# Antibody mutants against ThiS

The target was the thiamine biosynthesis protein ThiS: MIKLRILNETGHTQLMVTAEEIQEQIETHPTHWVFIDGEMVAREEITEINWETVESVDLTPAIVGGSL

The starting antibody Fv, numbered sequentially along each chain: VH: EVQLVESGPALVKPTQTLTLTCSFSGFSLSDSRYEISWIRQPPGKALEWLALILFIEGRSYITYSSSLKTRLTISKDTSKSQVVLTMTNMDPVDTATYYCAREKRPEDDDPRLDYLWGRGTLVTVSS VL: QPVLTQPPSASGTPGQRVTISCSGSSSNNDWDDFSWYQQVPGTAPKLLIYGDDYRESGVPDRFSGSKSATSASLAISGLQSEDEADYYCAAWISPNLLVYVFGGGTKLTVL

Co-folded model of the target and the binder:
Amino acid sequence: MIKLRILNETGHTQLMVTAEEIQEQIETHPTHWVFIDGEMVAREEITEINWETVESVDLTPAIVGGSL
Amino acid sequence: EVQLVESGPALVKPTQTLTLTCSFSGFSLSDSRYEISWIRQPPGKALEWLALILFIEGRSYITYSSSLKTRLTISKDTSKSQVVLTMTNMDPVDTATYYCAREKRPEDDDPRLDYLWGRGTLVTVSS
Amino acid sequence: QPVLTQPPSASGTPGQRVTISCSGSSSNNDWDDFSWYQQVPGTAPKLLIYGDDYRESGVPDRFSGSKSATSASLAISGLQSEDEADYYCAAWISPNLLVYVFGGGTKLTVL
């Protein structure tokens, strides 16, 4: 079981889910950035993840950045 | 006054690991969310973004330059209001001025936070 | 590897309007929140434009930014000798990858 956090306008949702459920949630949130154990992962690299070593996944809205 | 200050060694030998610290102050009004990036500039060359650490409600989110990802680690030292960048296997081509910078966001209406780059620190990599 | 391409140099005489282009290399990525920086040699970069077309506090209104699809442009009207500097565009790539990219820089010469 892996911890999943999904950030949104009302706060965040936290769930304990399987690796299969994580991948489904990534697909249903196509505009969110994906962070695995706090580190961003490109969506095309999701199929390469060793889920057995993953403790947490965070999905954050893509608009969290700004200018430097 | 809000400030970012880079610190670290001025000279590093090839193959060694560089550790840089970004010390910041005056962020108390925006503690729930902030971002710190590292950028470098080799002498006479273009700016290059290295890494970002984003803080949201006490959680850290990290992304790296894709070309340097395997050599970089960024972390927060919460006890000291510091962000630390580590770069492994240094080479003479990594000689550059290294900057830390806070991202400006539209919701930042504190004039002390409008634009923040540190003054930079020169790191020379030489045998 | 995503790249923002700028002309390596630009020039103009005092009073002219100069534009500096910034072109993204990938049509499959969303280039977002274009920024422009001015750098006088020996100093840290100074933010001019953020969010595609917003001027930073204290930046004269003769500096303006615009965006079109994967490209951005900085325009400087009423060119002055103190505008001589290096200019960098930068932008985020999303939604697939959170990466900030600087352009290669443009050296602007006045006169």

All structures and binding effects here are computational predictions, with no experimental measurements behind them.

## Light p.Tyr100Lys

Light Tyr100, in CDR-L3, packed against Leu68, the target's last residue. With lysine there, the mutant ranked lower than the starting design. No reliable pose emerged, perhaps because a flexible, charged side chain covers leucine less well than an aromatic ring.

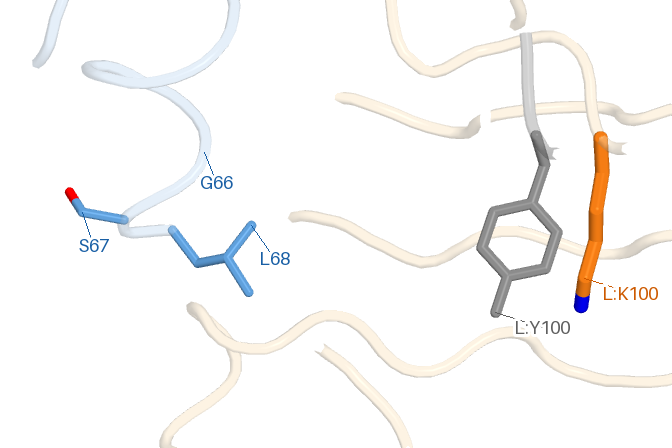
Light p.Tyr100Lys near target Ser67 and Leu68, with the old side chain gray, the new one orange and the target's residues blue. Throughout, dashed lines are the polar contacts of just the one model drawn; some don't hold up in repeat predictions, and the text doesn't count them.

## Heavy p.Arg59Ser + p.Tyr61Leu

In CDR-H2, Arg59 rested against target Arg5 despite their like charges. Tyr61 packed on target Phe35, Asp58 and Thr60 and hydrogen-bonded to Asp58.

Together, the changes were computed to be strongly unfavorable, and the binding mode became uncertain. Any relief from charge repulsion may have been outweighed by lost packing and the missing tyrosine hydroxyl.

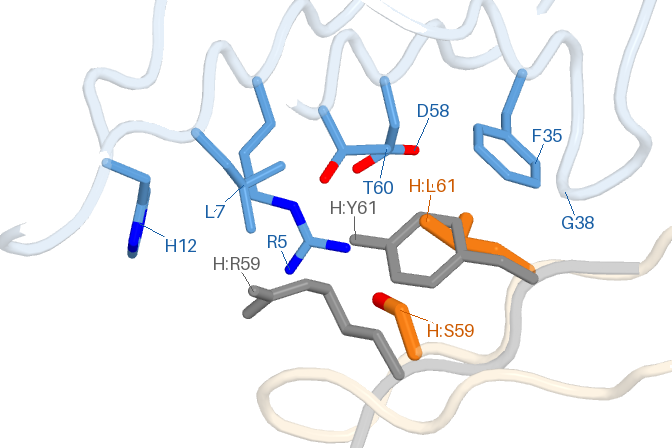
Heavy p.Arg59Ser + p.Tyr61Leu near target Arg5, Phe35, Asp58 and Thr60.

## Light p.Tyr50Ile + p.Leu97Phe

Framework Tyr50 only grazed target Ser67, while Leu97 of CDR-L3 lay against target Ala42. This pair was expected to hurt. The antibody could not be placed with confidence; phenylalanine may have been too bulky beside Ala42, though either change could have been responsible.

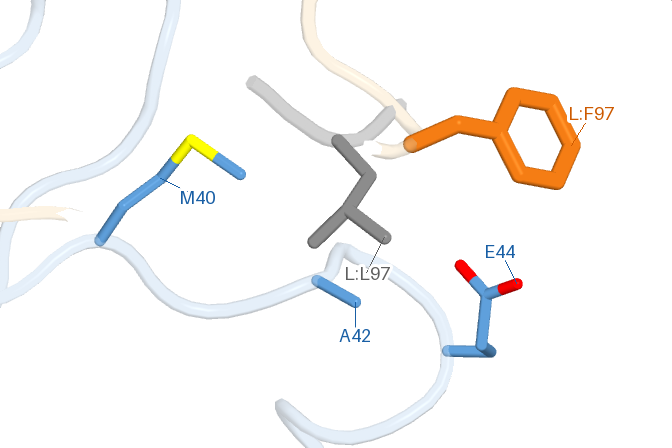
Light p.Leu97Phe near target Met40, Ala42 and Glu44.

## Light p.Pro95Leu + p.Leu98Asn

Both positions sat in CDR-L3, Pro95 against target Thr31 and Leu98 against target Trp33 and Met40. The mutant ranked far below the incumbent and had no dependable pose. Removing proline may have loosened the loop, and polar asparagine seemed a poor partner for a hydrophobic patch.

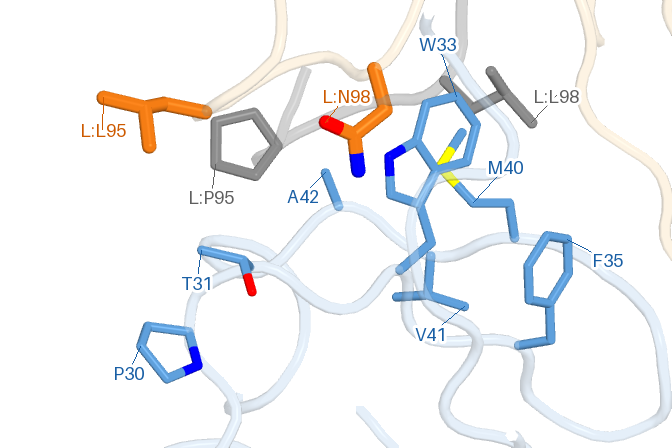
Light p.Pro95Leu + p.Leu98Asn near target Thr31, Trp33 and Met40.

## Heavy p.Lys104Gln + light p.Trp92Tyr

Heavy Lys104, in CDR-H3, shared a backbone hydrogen bond with target Ser67. Light Trp92, in CDR-L3, hydrogen-bonded to the backbone of target Gly66.

The mutant ranked higher and became the incumbent. Its pose shifted: Gln104 made no lasting contact, Tyr92 packed on target Val64, and heavy Ile62 gained packing on target Glu39. The smaller ring may have let the target's tail settle differently, but neither change was tested alone.

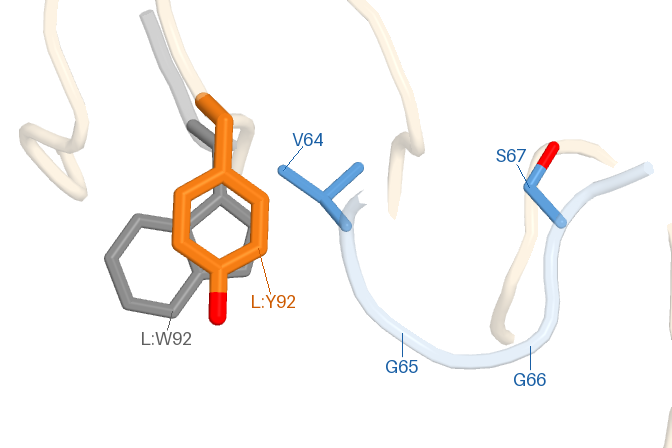
Light p.Trp92Tyr near target Val64, Gly65, Gly66 and Ser67.

## Heavy p.Pro111Thr + light p.Leu98Ile

Heavy Pro111, in CDR-H3, just brushed target Leu68, and light Leu98 rested on target Trp33 and Met40. The combination was expected to hurt badly, and its placement was unresolved. Threonine could have relaxed the heavy loop, while isoleucine, which branches nearer the backbone than leucine, could have fitted the patch poorly.

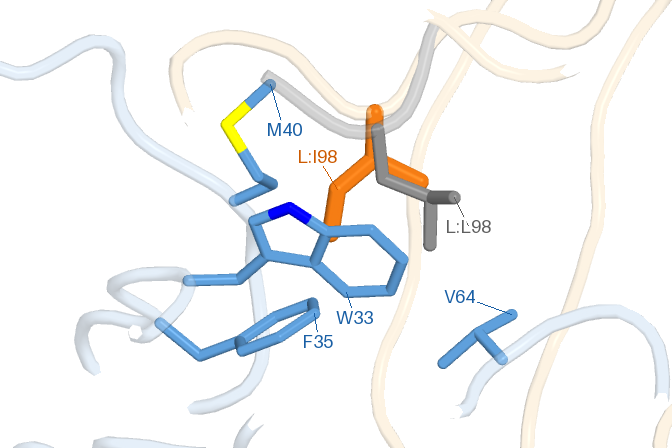
Light p.Leu98Ile near target Trp33, Phe35, Met40 and Val64.

## Heavy p.Arg59Ile + p.Tyr61Phe

Arg59 still lay beside target Arg5. Tyr61 packed on target Phe35 and Asp58, with its hydrogen bond to Asp58 intact.

This mutant ranked much lower, with no trustworthy pose. Phenylalanine kept the ring but, like leucine earlier, lacked the hydroxyl. That suggested the bond to Asp58 mattered, although both mutants also lost Arg59.

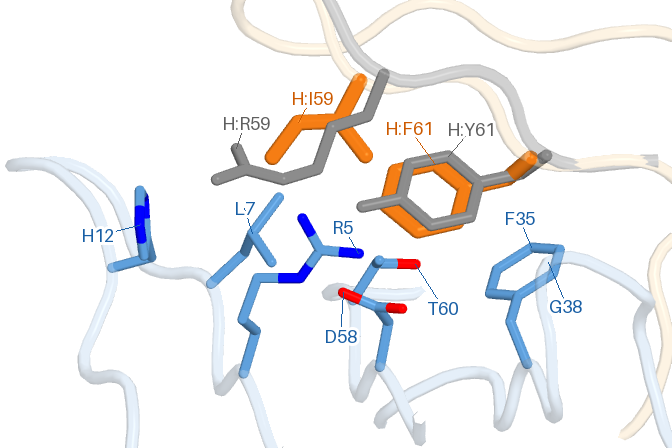
Heavy p.Arg59Ile + p.Tyr61Phe near target Arg5, Phe35 and Asp58.

## Light p.Leu98Ile

Here the leucine against target Trp33 and Met40 was replaced on its own. The change was computed to be highly unfavorable and left the pose uncertain, so it was damaging even without heavy p.Pro111Thr. Since both side chains are hydrophobic and equal in size, shape was the likely problem.

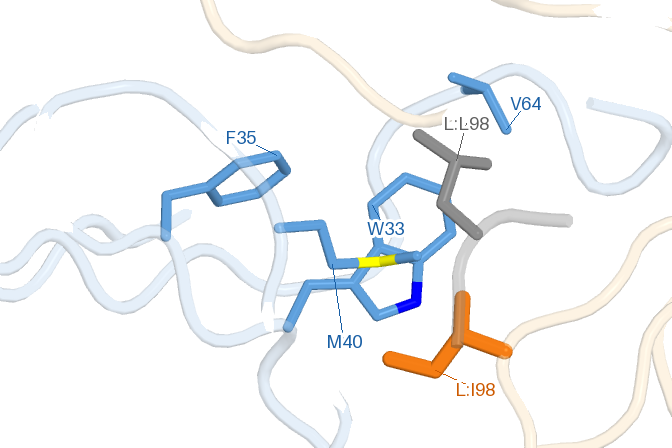
Light p.Leu98Ile beside target Trp33 and Met40.

## Heavy p.Glu57Gln + light p.Leu97Ile

Heavy Glu57, in CDR-H2, lightly touched target Gly11 and His12. Light Leu97 now packed on target Met40 as well as Ala42.

The pair ranked well below the incumbent, and no convincing complex formed. Isoleucine's branching may have disturbed CDR-L3 here too, but its effect could not be separated from the lost heavy-chain charge.

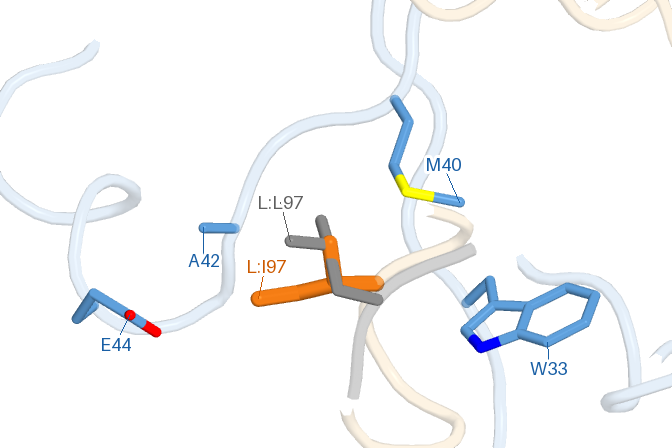
Light p.Leu97Ile near target Trp33, Met40 and Ala42.

## Heavy p.Pro111Asn + light p.Leu97Tyr

Heavy Pro111 had only marginal contact with target Leu68, whereas light Leu97 sat against target Met40 and Ala42. These changes were expected to hurt considerably. With no settled pose to inspect, crowding by tyrosine and a looser CDR-H3 both remained plausible.

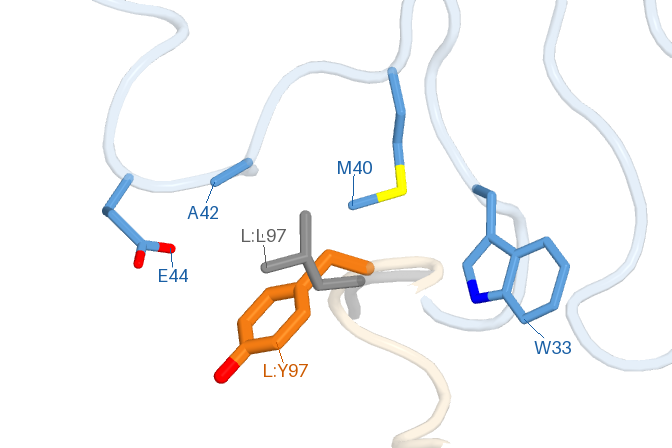
Light p.Leu97Tyr near target Met40, Ala42 and Glu44.

## Light p.Tyr92Leu

The tyrosine introduced at light position 92 packed on target Val64. Replacing it with leucine was computed to be favorable, and this mutant took over as the incumbent.

Leu92 made no persistent target contact, so the contacts did not explain the gain. Less bulk may simply have left more room for the target's tail.

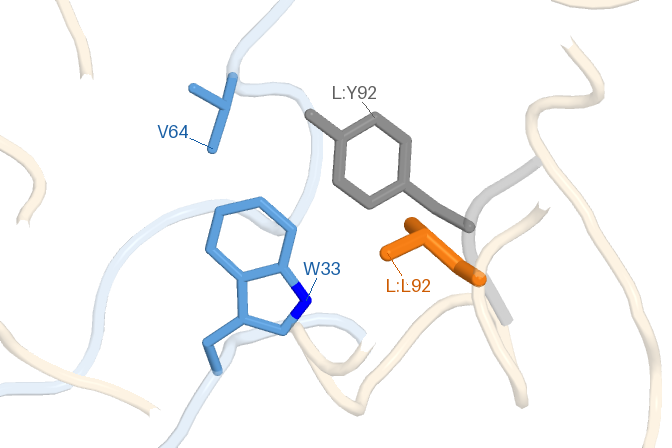
Light p.Tyr92Leu near target Trp33 and Val64.

## Heavy p.Pro106Val + light p.Leu97Pro

Heavy Pro106, in CDR-H3, had no regular target contact, and light Leu97 packed on target Met40 and Ala42. The mutant ranked far lower.

Val106 also stayed clear of the target, while Pro97 kept Ala42 but lost Met40, and the pose moved. On the heavy chain, Glu35 gained packing on target Val64 and Arg105 on target Leu68, and Arg59 formed a salt bridge with target Asp58. However, heavy Tyr61 lost target Thr60, and heavy Ile62 and Tyr64 lost target Glu39. The new contacts apparently did not compensate, and leucine's shape may again have mattered at light 97.

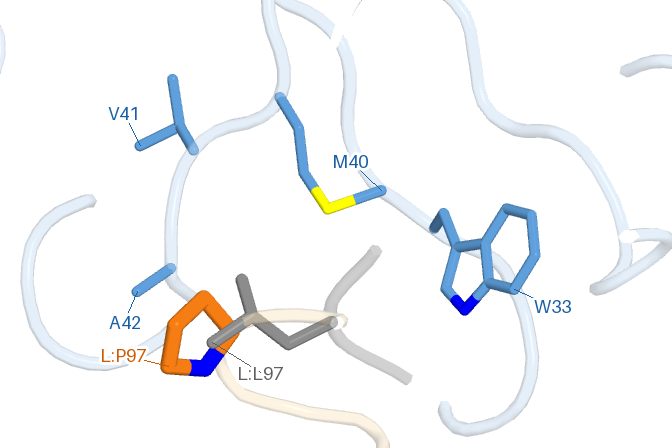
Light p.Leu97Pro near target Trp33, Met40 and Ala42.

## Heavy p.Tyr61Arg + p.Arg105Asp

Tyr61 packed on target Phe35, Asp58 and Thr60 and hydrogen-bonded to Asp58. Arg105, in CDR-H3, skimmed target Val64, Gly65 and Gly66.

The computed effect was very unfavorable, with no firm pose. Arginine could in principle pair with Asp58, but probably could not reproduce tyrosine's ring and hydroxyl together. The charge reversal at 105 may also have contributed.

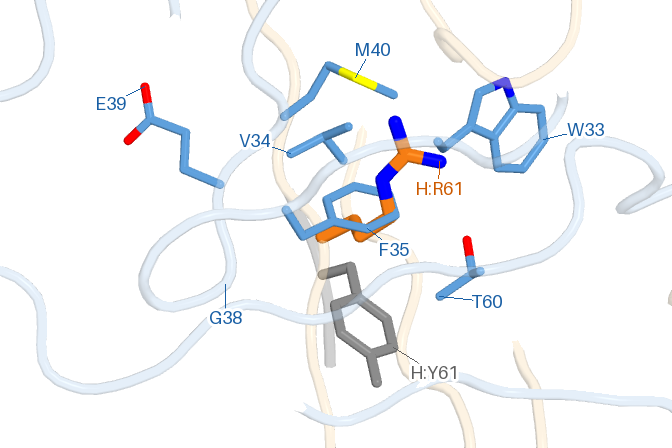
Heavy p.Tyr61Arg, laid onto the incumbent's pose, near target Phe35, Gly38 and Thr60.

## Heavy p.Glu57Gln + p.Tyr115Asn

In this incumbent, Glu57 hydrogen-bonded to target His12, while Tyr115 of CDR-H3 had no consistent target contact. The mutant ranked far higher and became the new incumbent.

Gln57 packed on target Leu7 and Gly11 and hydrogen-bonded to the backbone of Asn8 and Gly11. Asn115 brushed target Ser67 and Leu68. Elsewhere on the heavy chain, Ile39 gained packing on target Leu68, Tyr61 traded target Thr60 for Gly38, and Lys69 moved its salt bridge from target Glu39 to Glu45.

Unlike glutamate, glutamine can donate hydrogen bonds as well as accept them, which may suit exposed backbone. The smaller Asn115 may also have made room for the tail, so credit could not be assigned. The result did make light p.Leu97Ile the likelier liability in the earlier Gln57 mutant.

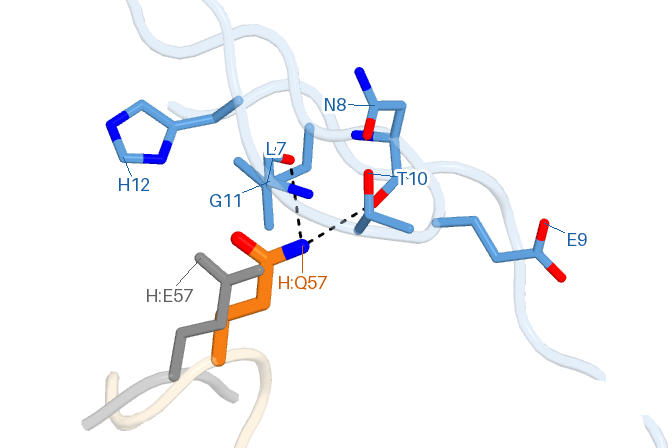
Heavy p.Glu57Gln near target Leu7, Asn8, Gly11 and His12.

## Light p.Leu98Ile

With the heavy chain altered, light Leu98 now packed only on target Trp33. Isoleucine was expected to hurt substantially, and the incumbent stayed.

This time the complex could be modelled, with Ile98 against target Trp33 and Met40. Heavy Tyr61 regained target Thr60 but lost Gly38, and heavy Gln57 lost its packing on target Leu7 and its bond to the Asn8 backbone. A small difference in shape seemed to disturb contacts across the interface.

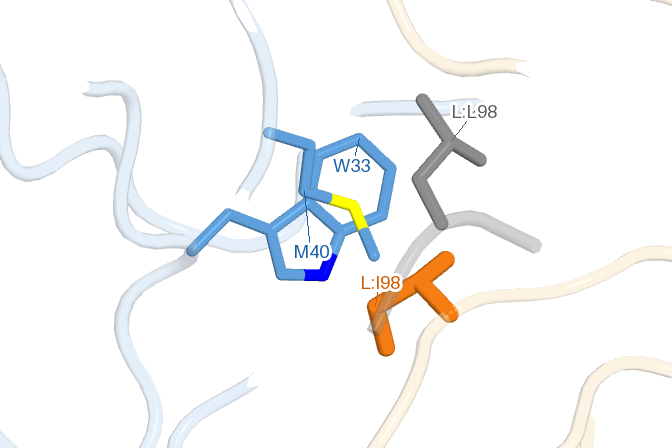
Light p.Leu98Ile with target Trp33 and Met40.

## What the predictions favor against ThiS

The best design carried heavy p.Glu57Gln + p.Lys104Gln + p.Tyr115Asn and light p.Trp92Leu. It ranked far above the start and had a confidently predicted interface.

Its sequence: VH: EVQLVESGPALVKPTQTLTLTCSFSGFSLSDSRYEISWIRQPPGKALEWLALILFIQGRSYITYSSSLKTRLTISKDTSKSQVVLTMTNMDPVDTATYYCAREQRPEDDDPRLDNLWGRGTLVTVSS VL: QPVLTQPPSASGTPGQRVTISCSGSSSNNDWDDFSWYQQVPGTAPKLLIYGDDYRESGVPDRFSGSKSATSASLAISGLQSEDEADYYCAALISPNLLVYVFGGGTKLTVL

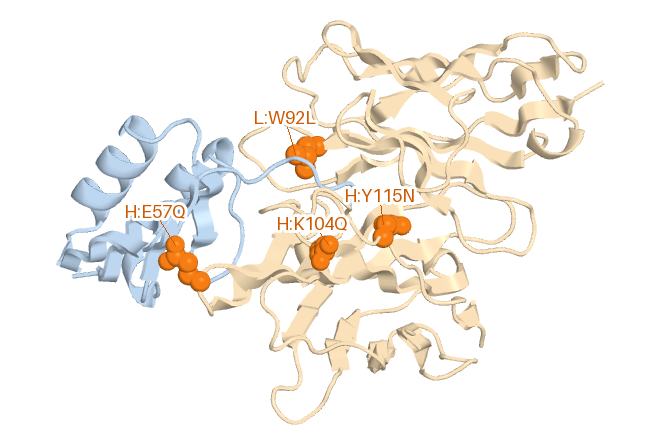
The final complex, with the target pale blue, the binder pale orange and side chains that differ from the start as orange spheres.

The predictions favored a hydrophobic pocket for the target's terminal Leu68, lined by heavy Ile39 and Trp117 and light Tyr37, Tyr100 and Phe102. Heavy Glu103 and light Asp33 and Tyr37 supplied hydrogen bonds to the tail. Nearby, light 92 did best with the smallest residue tried, leucine, and the best design also had a small polar residue at heavy 115.

Along the target's strands, the favored arrangement was a neutral amide at heavy 57 for the Asn8 and Gly11 backbone, and a ring with a hydroxyl at heavy 61 for Phe35 and Asp58. Heavy Ile62 paired its backbone with target Gly38 and Met40, and heavy Lys69 offered a positive charge to target Glu45. At the target's Trp33, Met40 and Ala42 patch, leucine was preferred at both light 97 and 98.

The clearest changes to avoid, each computed to be unfavorable alone, were isoleucine at light 98 and lysine at light 100. Every mutant that replaced light Pro95 or Leu97, or heavy Arg59, Tyr61, Arg105, Pro106 or Pro111, also ranked lower, although those changes always came in pairs.